The target is a bacterial protein of the YcfA family, or possibly one domain of it. Its binding site spans an acidic stretch of helix, neighbouring strands and their loops.

Target sequence: MLLSCLFRKNSFKGINIWETLQNLSIDPMKVKEIISIIEDDGWYLVRIRGSHRQYKHLTKVGLVTIPGKLSDDLAPGTLNNILKQSGLK

Starting design, a 93-residue minibinder: MARRRRQTAADRRLIRRLLEVARRYLAEYADSPSAQRMRTFLEQLERVQRADVGAREALFGLARNALRRAEREDDEIGQRFARKLFRVFAEEQ

A model of the two together, with the target as the first chain:
Amino acid sequence: MLLSCLFRKNSFKGINIWETLQNLSIDPMKVKEIISIIEDDGWYLVRIRGSHRQYKHLTKVGLVTIPGKLSDDLAPGTLNNILKQSGLK
Amino acid sequence: MARRRRQTAADRRLIRRLLEVARRYLAEYADSPSAQRMRTFLEQLERVQRADVGAREALFGLARNALRRAEREDDEIGQRFARKLFRVFAEEQ
Repeated sequence: MLLSCLFRKNSFKGINIWETLQNLSIDPMKVKEIISIIEDDGWYLVRIRGSHRQYKHLTKVGLVTIPGKLSDDLAPGTLNNILKQSGLK
Repeated sequence: MARRRRQTAADRRLIRRLLEVARRYLAEYADSPSAQRMRTFLEQLERVQRADVGAREALFGLARNALRRAEREDDEIGQRFARKLFRVFAEEQ
């Protein structure tokens, strides 16, 4: 998959992989895709309440909450908030 | 801010055993599509080991990430890997 390939290959000089993924995406990102991204960074699920998933991190403080079902599209504002909360932006 | 305590000897033993499982699976299945996820898990374990922070909750969460990912992708090798990790947790109780 193109995203997992880019995510695994951090071989480009000076390229922020998260900015590249954002710039390449014309379609809304799926909930399952952002979950995969933060899980690869070391976030792990601690609680599910309805359609909201709460995550903790190996070494980062705080919680990240991801709303929606795995197949749902994320609104751009929600995606931006998740990236900020997780320290990926 | 989450409260963090230093790793105990039990934490370090758990981490070493999980590292053994990950390294063995990567040696055997390096060319498998599953290998990248196992490499990611290995890197996460090494990060936990270096952090010297009590990490049992995080280690269990990482293993659950690996299992859920393998299940979503119907990845039999990844599922077997995750089951081996959970066996280590059970034995270290």

All structures and outcomes here are computed, not measured. At the start, binder helices 2 and 3 meet the target's acidic Glu39 and Asp40 and its hydrophobic Tyr44, Leu45 and Leu58. Every swap is in the binder, and each variant is built on and compared with the current lead, the best design so far.

## Variant 1

What does p.Asn65Asp do? Asn65, in helix 3, rests against target Glu39 and Tyr44 and hydrogen-bonds to the Trp43 backbone.

Result: Predicted affinity decreases sharply, and no reliable pose emerges. Aspartate probably suffers from lacking the amide's hydrogen-bond donor and bringing negative charge beside Glu39.

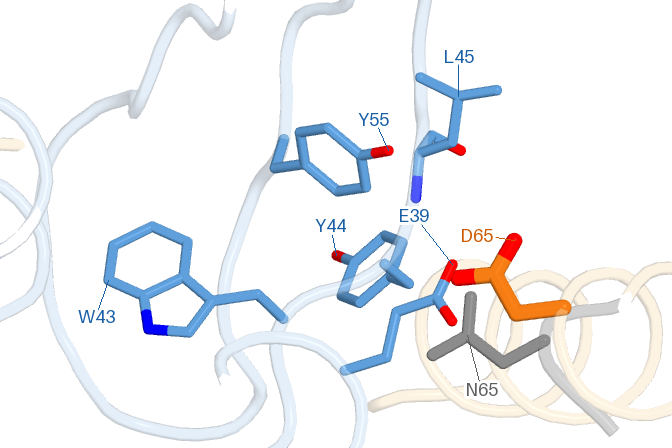
p.Asn65Asp overlaid on the earlier pose near target Glu39, Trp43 and Tyr44, with the old side chain gray, the new one orange and target residues blue. Here and below, any dashes link polar atoms that lie close in one sampled model; some don't hold up in repeat predictions, and the text doesn't count them.

## Variant 2

How do p.Ala51Glu and p.Ala58Gly fare? Ala51 (helix 2) grazes target Thr59, while Ala58 (helix 3) sits against Tyr44 and Leu58.

Result: Predicted affinity is essentially unchanged, so the lead stays. Glu51 and binder Leu59 gain packing, but Gly58 makes little contact and binder Glu57 loses its polar bonds. These effects may cancel.

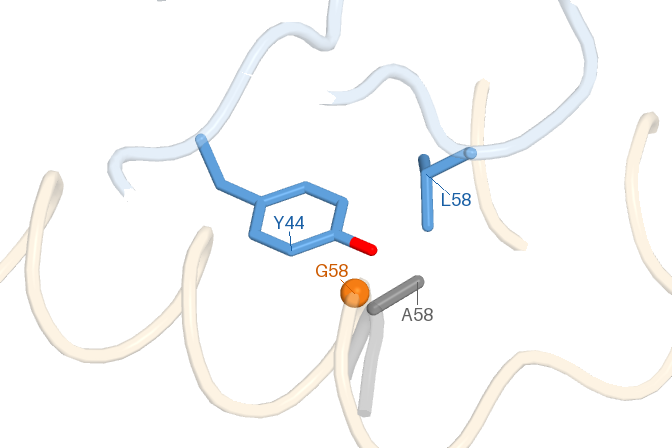
p.Ala58Gly beside target Tyr44 and Leu58.

## Variant 3

What follows from p.Leu62Ala with p.Arg72Lys? In helix 3, Leu62 touches target Leu58 and Arg72 forms a salt bridge with Glu39.

Result: The variant underperforms badly in silico, with no dependable placement. Either shorter side chain might fall short of its partner.

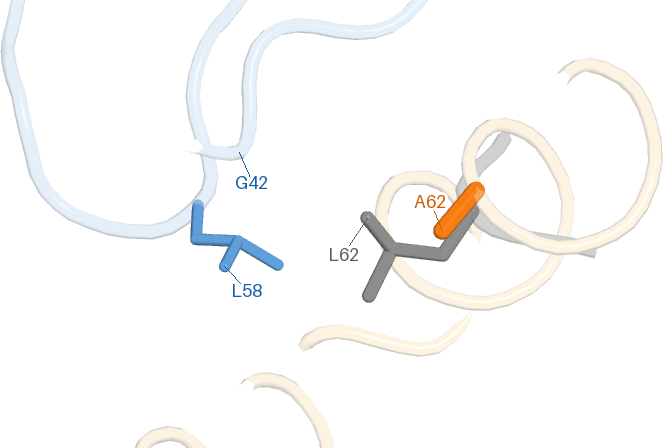
p.Leu62Ala overlaid on the earlier pose near target Gly42 and Leu58.

## Variant 4

What about p.Arg47Thr with p.Asn65Leu? Arg47 (helix 2) hydrogen-bonds to the target's Asp41 backbone, and Asn65 to that of Trp43.

Result: A large decrease in predicted affinity leaves the pose uncertain. Leucine's side chain cannot hydrogen-bond, which fits a need for the amide at 65, though Thr47 may contribute.

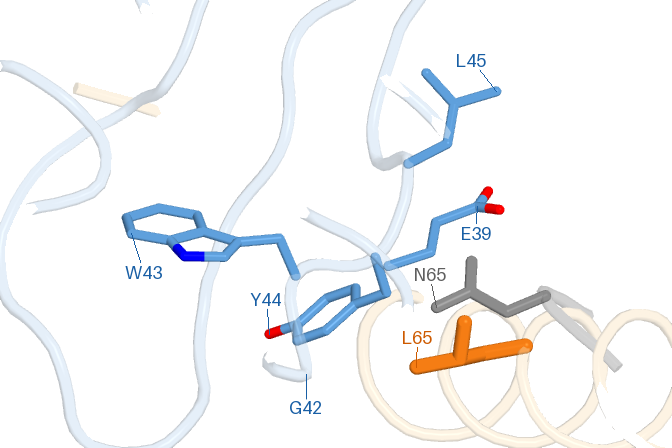
p.Asn65Leu near target Glu39, Trp43 and Tyr44.

## Variant 5

How does p.Met1Tyr fare? Met1, in the binder's opening loop, lies against target Val61.

Result: Predicted affinity decreases steeply, with no convincing pose. A rigid ring may fit worse than flexible methionine, but this peripheral contact hardly explains so large an effect.

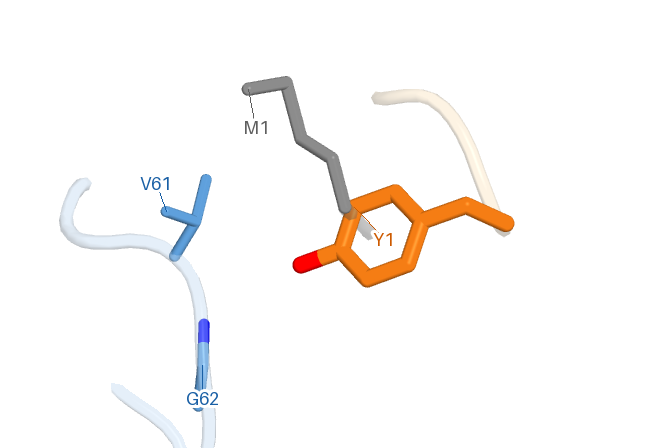
p.Met1Tyr overlaid on the earlier pose near target Val61 and Gly62.

## Variant 6

What do p.Thr40Arg and p.Phe89Ile bring? Thr40 (helix 2) just brushes target Asp40, and Phe89 (helix 4) has no lasting target contact.

Result: Predicted affinity increases, and both swaps enter the lead. Arg40 forms a salt bridge with target Asp40, while Ile89 stays off the interface. Binder Glu57 and Arg64 also gain packing. Charge pairing plausibly helps, although neither swap is tested alone.

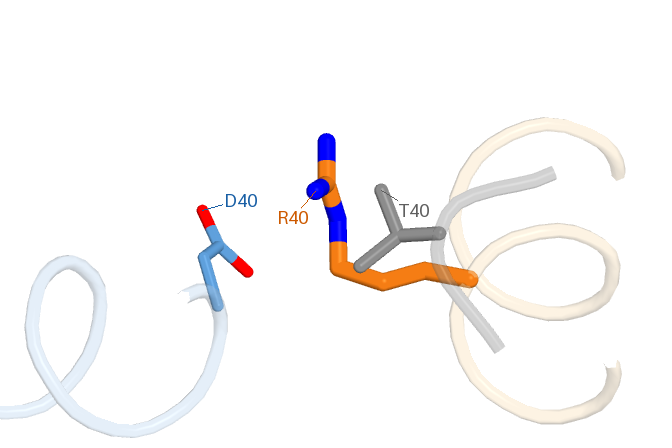
p.Thr40Arg beside target Asp40.

## Variant 7

What happens with p.Ala58Glu and p.Gly61Glu? In helix 3, Ala58 touches target Tyr44, and Gly61 skims Tyr44 and Leu45.

Result: In silico the pair greatly underperforms, and its placement is unreliable. Long, charged side chains may crowd the helix's close approach to this hydrophobic surface.

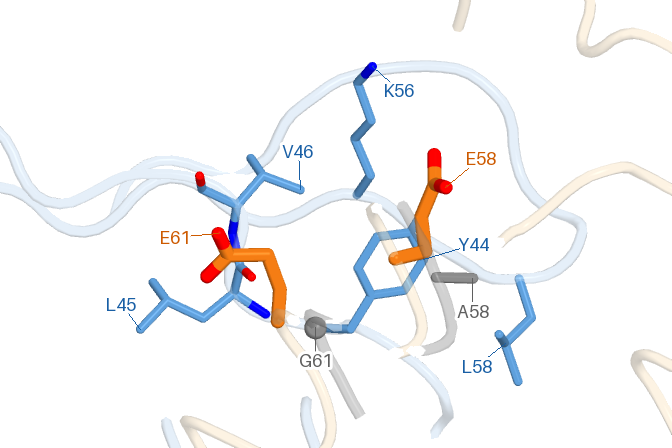
p.Ala58Glu and p.Gly61Glu overlaid on the earlier pose near target Tyr44, Leu45 and Leu58.

## Variant 8

What is the effect of p.Arg64Ser with p.Arg69Val? In helix 3, Arg64 contacts target Leu45 and hydrogen-bonds to its backbone. Arg69 touches Ser36 and pairs with Glu39 and Asp40.

Result: Predicted affinity decreases greatly, and no clear pose is found. Both replacements are short and uncharged, so they probably cannot sustain those bonds.

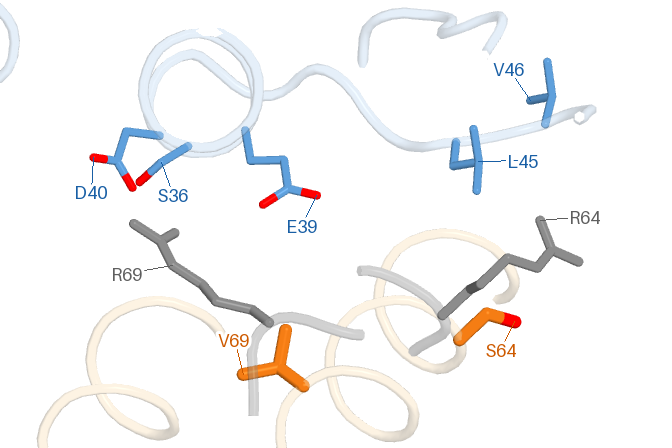
p.Arg64Ser and p.Arg69Val near target Ser36, Glu39, Asp40 and Leu45.

## Variant 9

What does p.Val48Phe change? Val48, in helix 2, nestles against target Leu58.

Result: This variant underperforms by a wide margin in silico. Phe48 still meets Leu58 and binder Gln44 gains a backbone hydrogen bond, but binder Glu57 and Arg64 lose packing. The bulky ring may shift helix 3 off the target's strands.

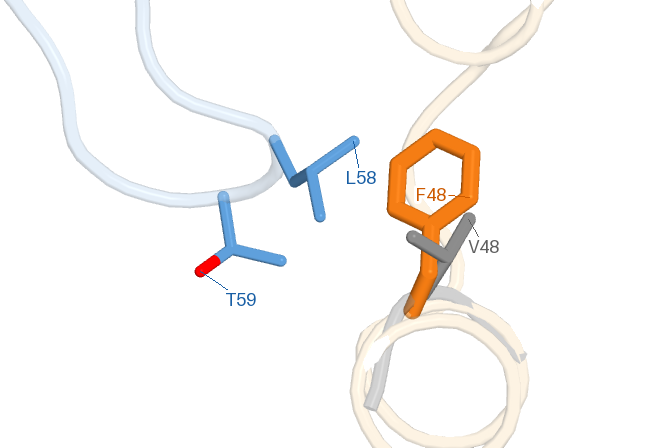
p.Val48Phe near target Leu58 and Thr59, with the old binder overlaid on the new pose.

## Variant 10

How does p.Ala35Gly perform? Ala35, in helix 2, makes no persistent contact with the target.

Result: It outperforms the current lead in silico and is carried forward. Gly35 is also off the interface, so contacts do not explain the gain.

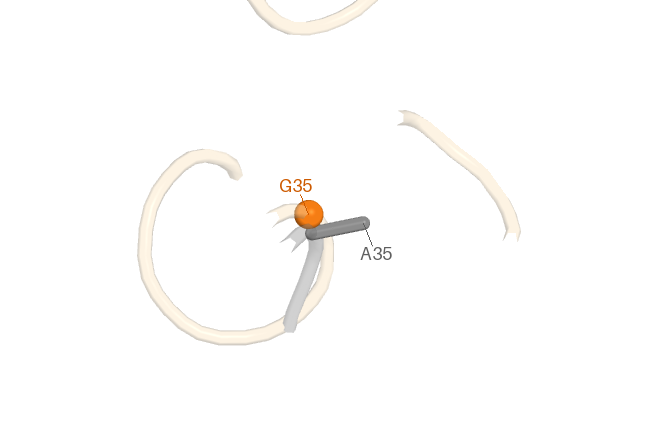
p.Ala35Gly with the old binder overlaid on the new pose and no target residue close enough to draw.

## Variant 11

What comes of p.Ala90Arg? Ala90, in helix 4, has no regular partner on the target.

Result: Predicted affinity increases, and Arg90 joins the lead. It finds no partner either, and binder Leu62 loosens from target Leu58, leaving the gain unexplained.

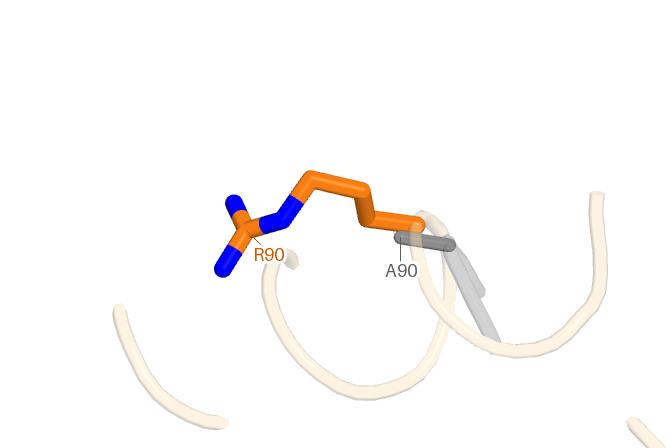
p.Ala90Arg, with no target residue close enough to draw.

## Variant 12

How do p.Gln44Asn and p.Leu62Gln fare together? Gln44 (helix 2) hydrogen-bonds to the target's Glu39 backbone and touches Leu58. Leu62 now only grazes target Tyr44 and Leu58.

Result: There is a large decrease in predicted affinity, with no trustworthy pose. The shorter Asn44 may miss the backbone, though the swaps' effects cannot be separated here.

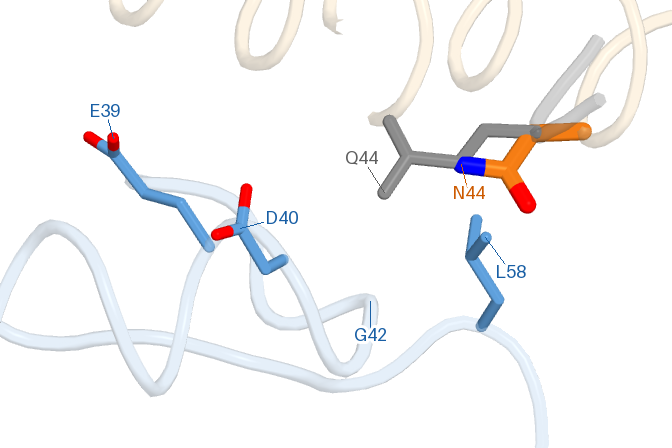
p.Gln44Asn overlaid on the earlier pose near target Glu39, Asp40 and Leu58.

## Variant 13

What do p.Arg47Ala and p.Glu57Lys do? Arg47 now touches target Leu58 and hydrogen-bonds to Thr59. Glu57 (helix 3) hydrogen-bonds to target Tyr44, touches Val46 and forms a salt bridge with Lys56.

Result: The pair underperforms heavily in silico. Both new residues make only faint contact, and binder Arg64 and Asn65 lose interactions with target Leu45. Repulsion from target Lys56 is a likely factor, alongside the loss of Arg47.

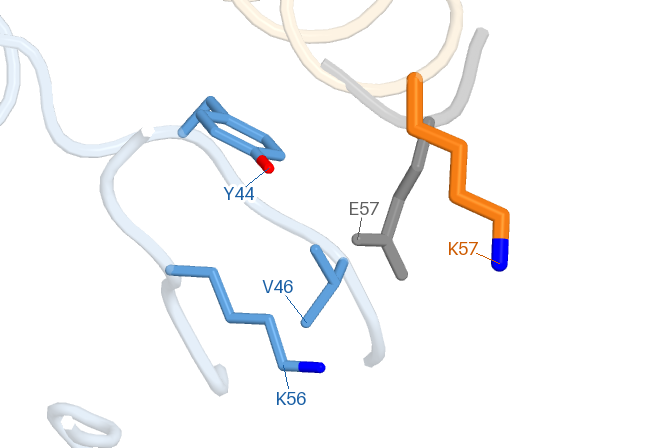
p.Glu57Lys near target Tyr44, Val46 and Lys56.

## Variant 14

What about p.Val53Leu? Val53, in the loop between helices 2 and 3, has no stable target contact.

Result: Predicted affinity holds about level, and the swap is not kept. Leu53 likewise stays clear of the target, and binder Arg68 loses its packing with target Leu45 at little apparent cost.

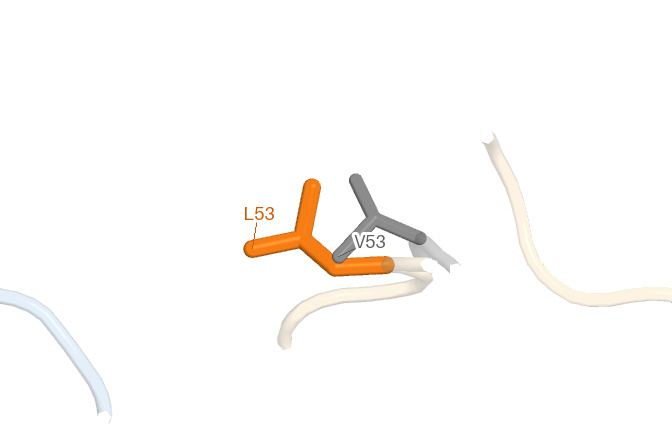
p.Val53Leu, with no target residue close enough to draw.

## Variant 15

What does p.Arg40His do? Binder Arg40 forms a salt bridge with target Asp40 but also lies against the like-charged Arg8.

Result: Predicted affinity decreases. His40 touches Asp40 and hydrogen-bonds to the Glu39 backbone, but the salt bridge goes, as does binder Gln44's contact with target Leu58. Histidine, shorter and mostly neutral, probably complements the acid less well.

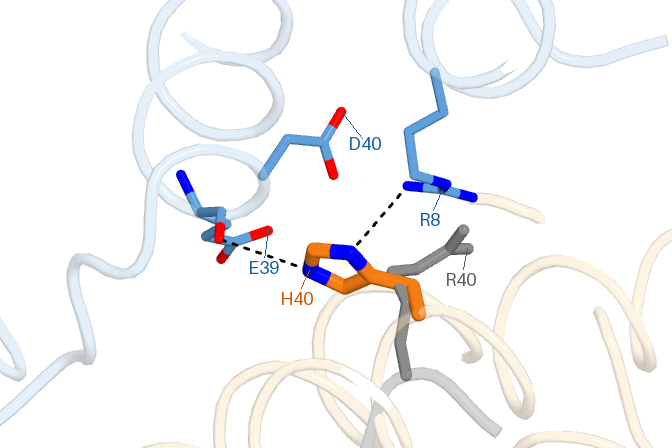
p.Arg40His near target Arg8, Glu39 and Asp40.

## Variant 16

How do p.Glu57Asp and p.Leu62Met perform? Glu57 engages target Tyr44, Val46 and Lys56, while Leu62 lightly touches Tyr44 and Leu58.

Result: In silico they underperform severely, giving no credible pose. Aspartate keeps the charge but may lack the reach, and Met62 could share responsibility.

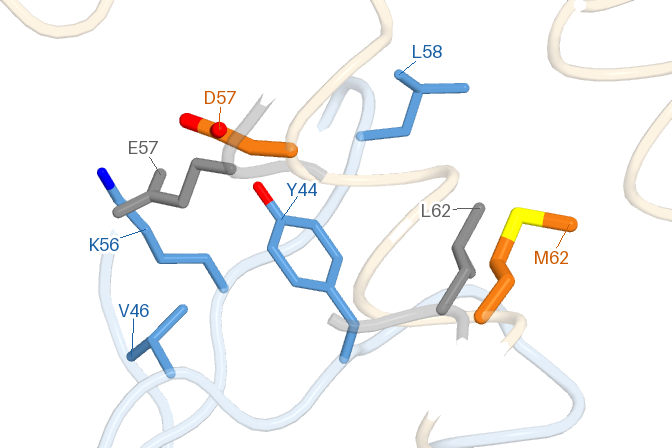
p.Glu57Asp and p.Leu62Met near target Tyr44, Val46, Lys56 and Leu58.

## Variant 17

What follows from p.Val48Ile with p.Leu62Gln? Val48 sits against target Leu58, and Leu62 brushes Tyr44 and Leu58.

Result: The variant outperforms in silico and becomes the lead. Ile48 keeps the Leu58 contact, and Gln62 hydrogen-bonds to the target's Gly42 backbone. Binder Val53 reaches Leu58 and Arg69 pairs with Glu39, while Gln44 loses its Glu39 and Leu58 contacts. Either swap could drive the gain. Since Gln62 is accommodated here, Asn44 becomes the likelier problem in variant 12.

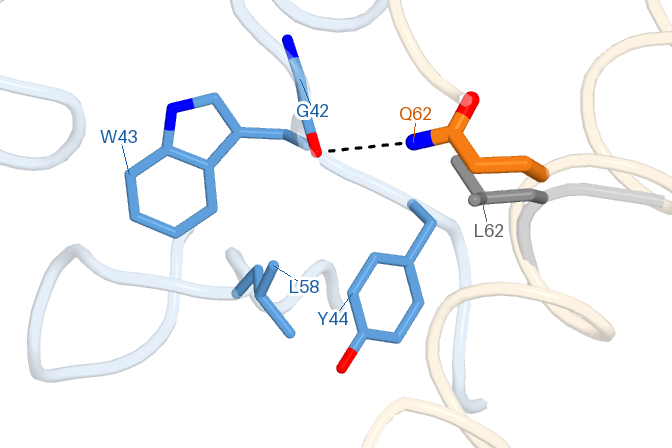
p.Leu62Gln near target Gly42, Trp43, Tyr44 and Leu58.

## What the target wants

The best design overall is variant 17, carrying p.Ala35Gly, p.Thr40Arg, p.Val48Ile, p.Leu62Gln, p.Phe89Ile and p.Ala90Arg. It far outperforms the start in silico, and its interface is modelled with confidence.

Final sequence: MARRRRQTAADRRLIRRLLEVARRYLAEYADSPSGQRMRRFLEQLERIQRADVGAREALFGQARNALRRAEREDDEIGQRFARKLFRVIREEQ

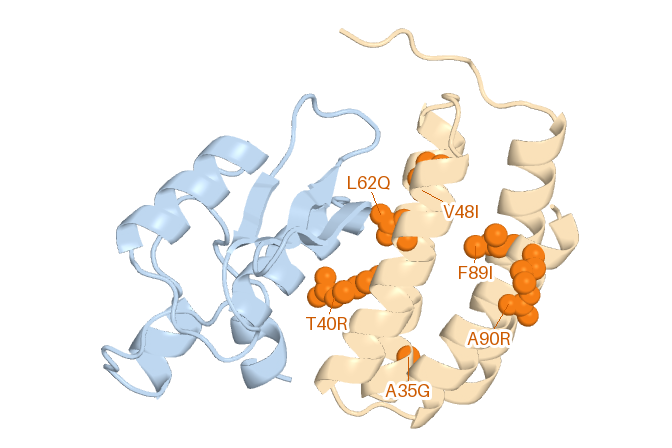
The final complex, with the target pale blue, the binder pale orange and side chains that differ from the start as orange spheres.

The predictions favor arginines at binder positions 40, 69 and 72, facing the target's acidic Glu39 and Asp40, and a glutamate at 57 that reaches target Tyr44 and Lys56. They also favor side chains that hydrogen-bond to the target's backbone: binder Gln44 to Asp40, Gln62 to Gly42, Arg64 to Leu45, and Asn65 to Trp43 and Leu45. Target Leu58 appears to suit a medium aliphatic residue at 48, and target Tyr44 small residues at 58 and 61. Gly35 and Arg90 help in silico for reasons the contacts do not reveal.

The predictions argue against replacing binder Asn65, placing an aromatic ring at 1 or 48, or using histidine at 40. With less certainty, because the swaps come in pairs, they also disfavor glutamates at 58 and 61, shortening or reversing the charge of Glu57, and trimming the long polar side chains at 44, 47, 64, 69 and 72.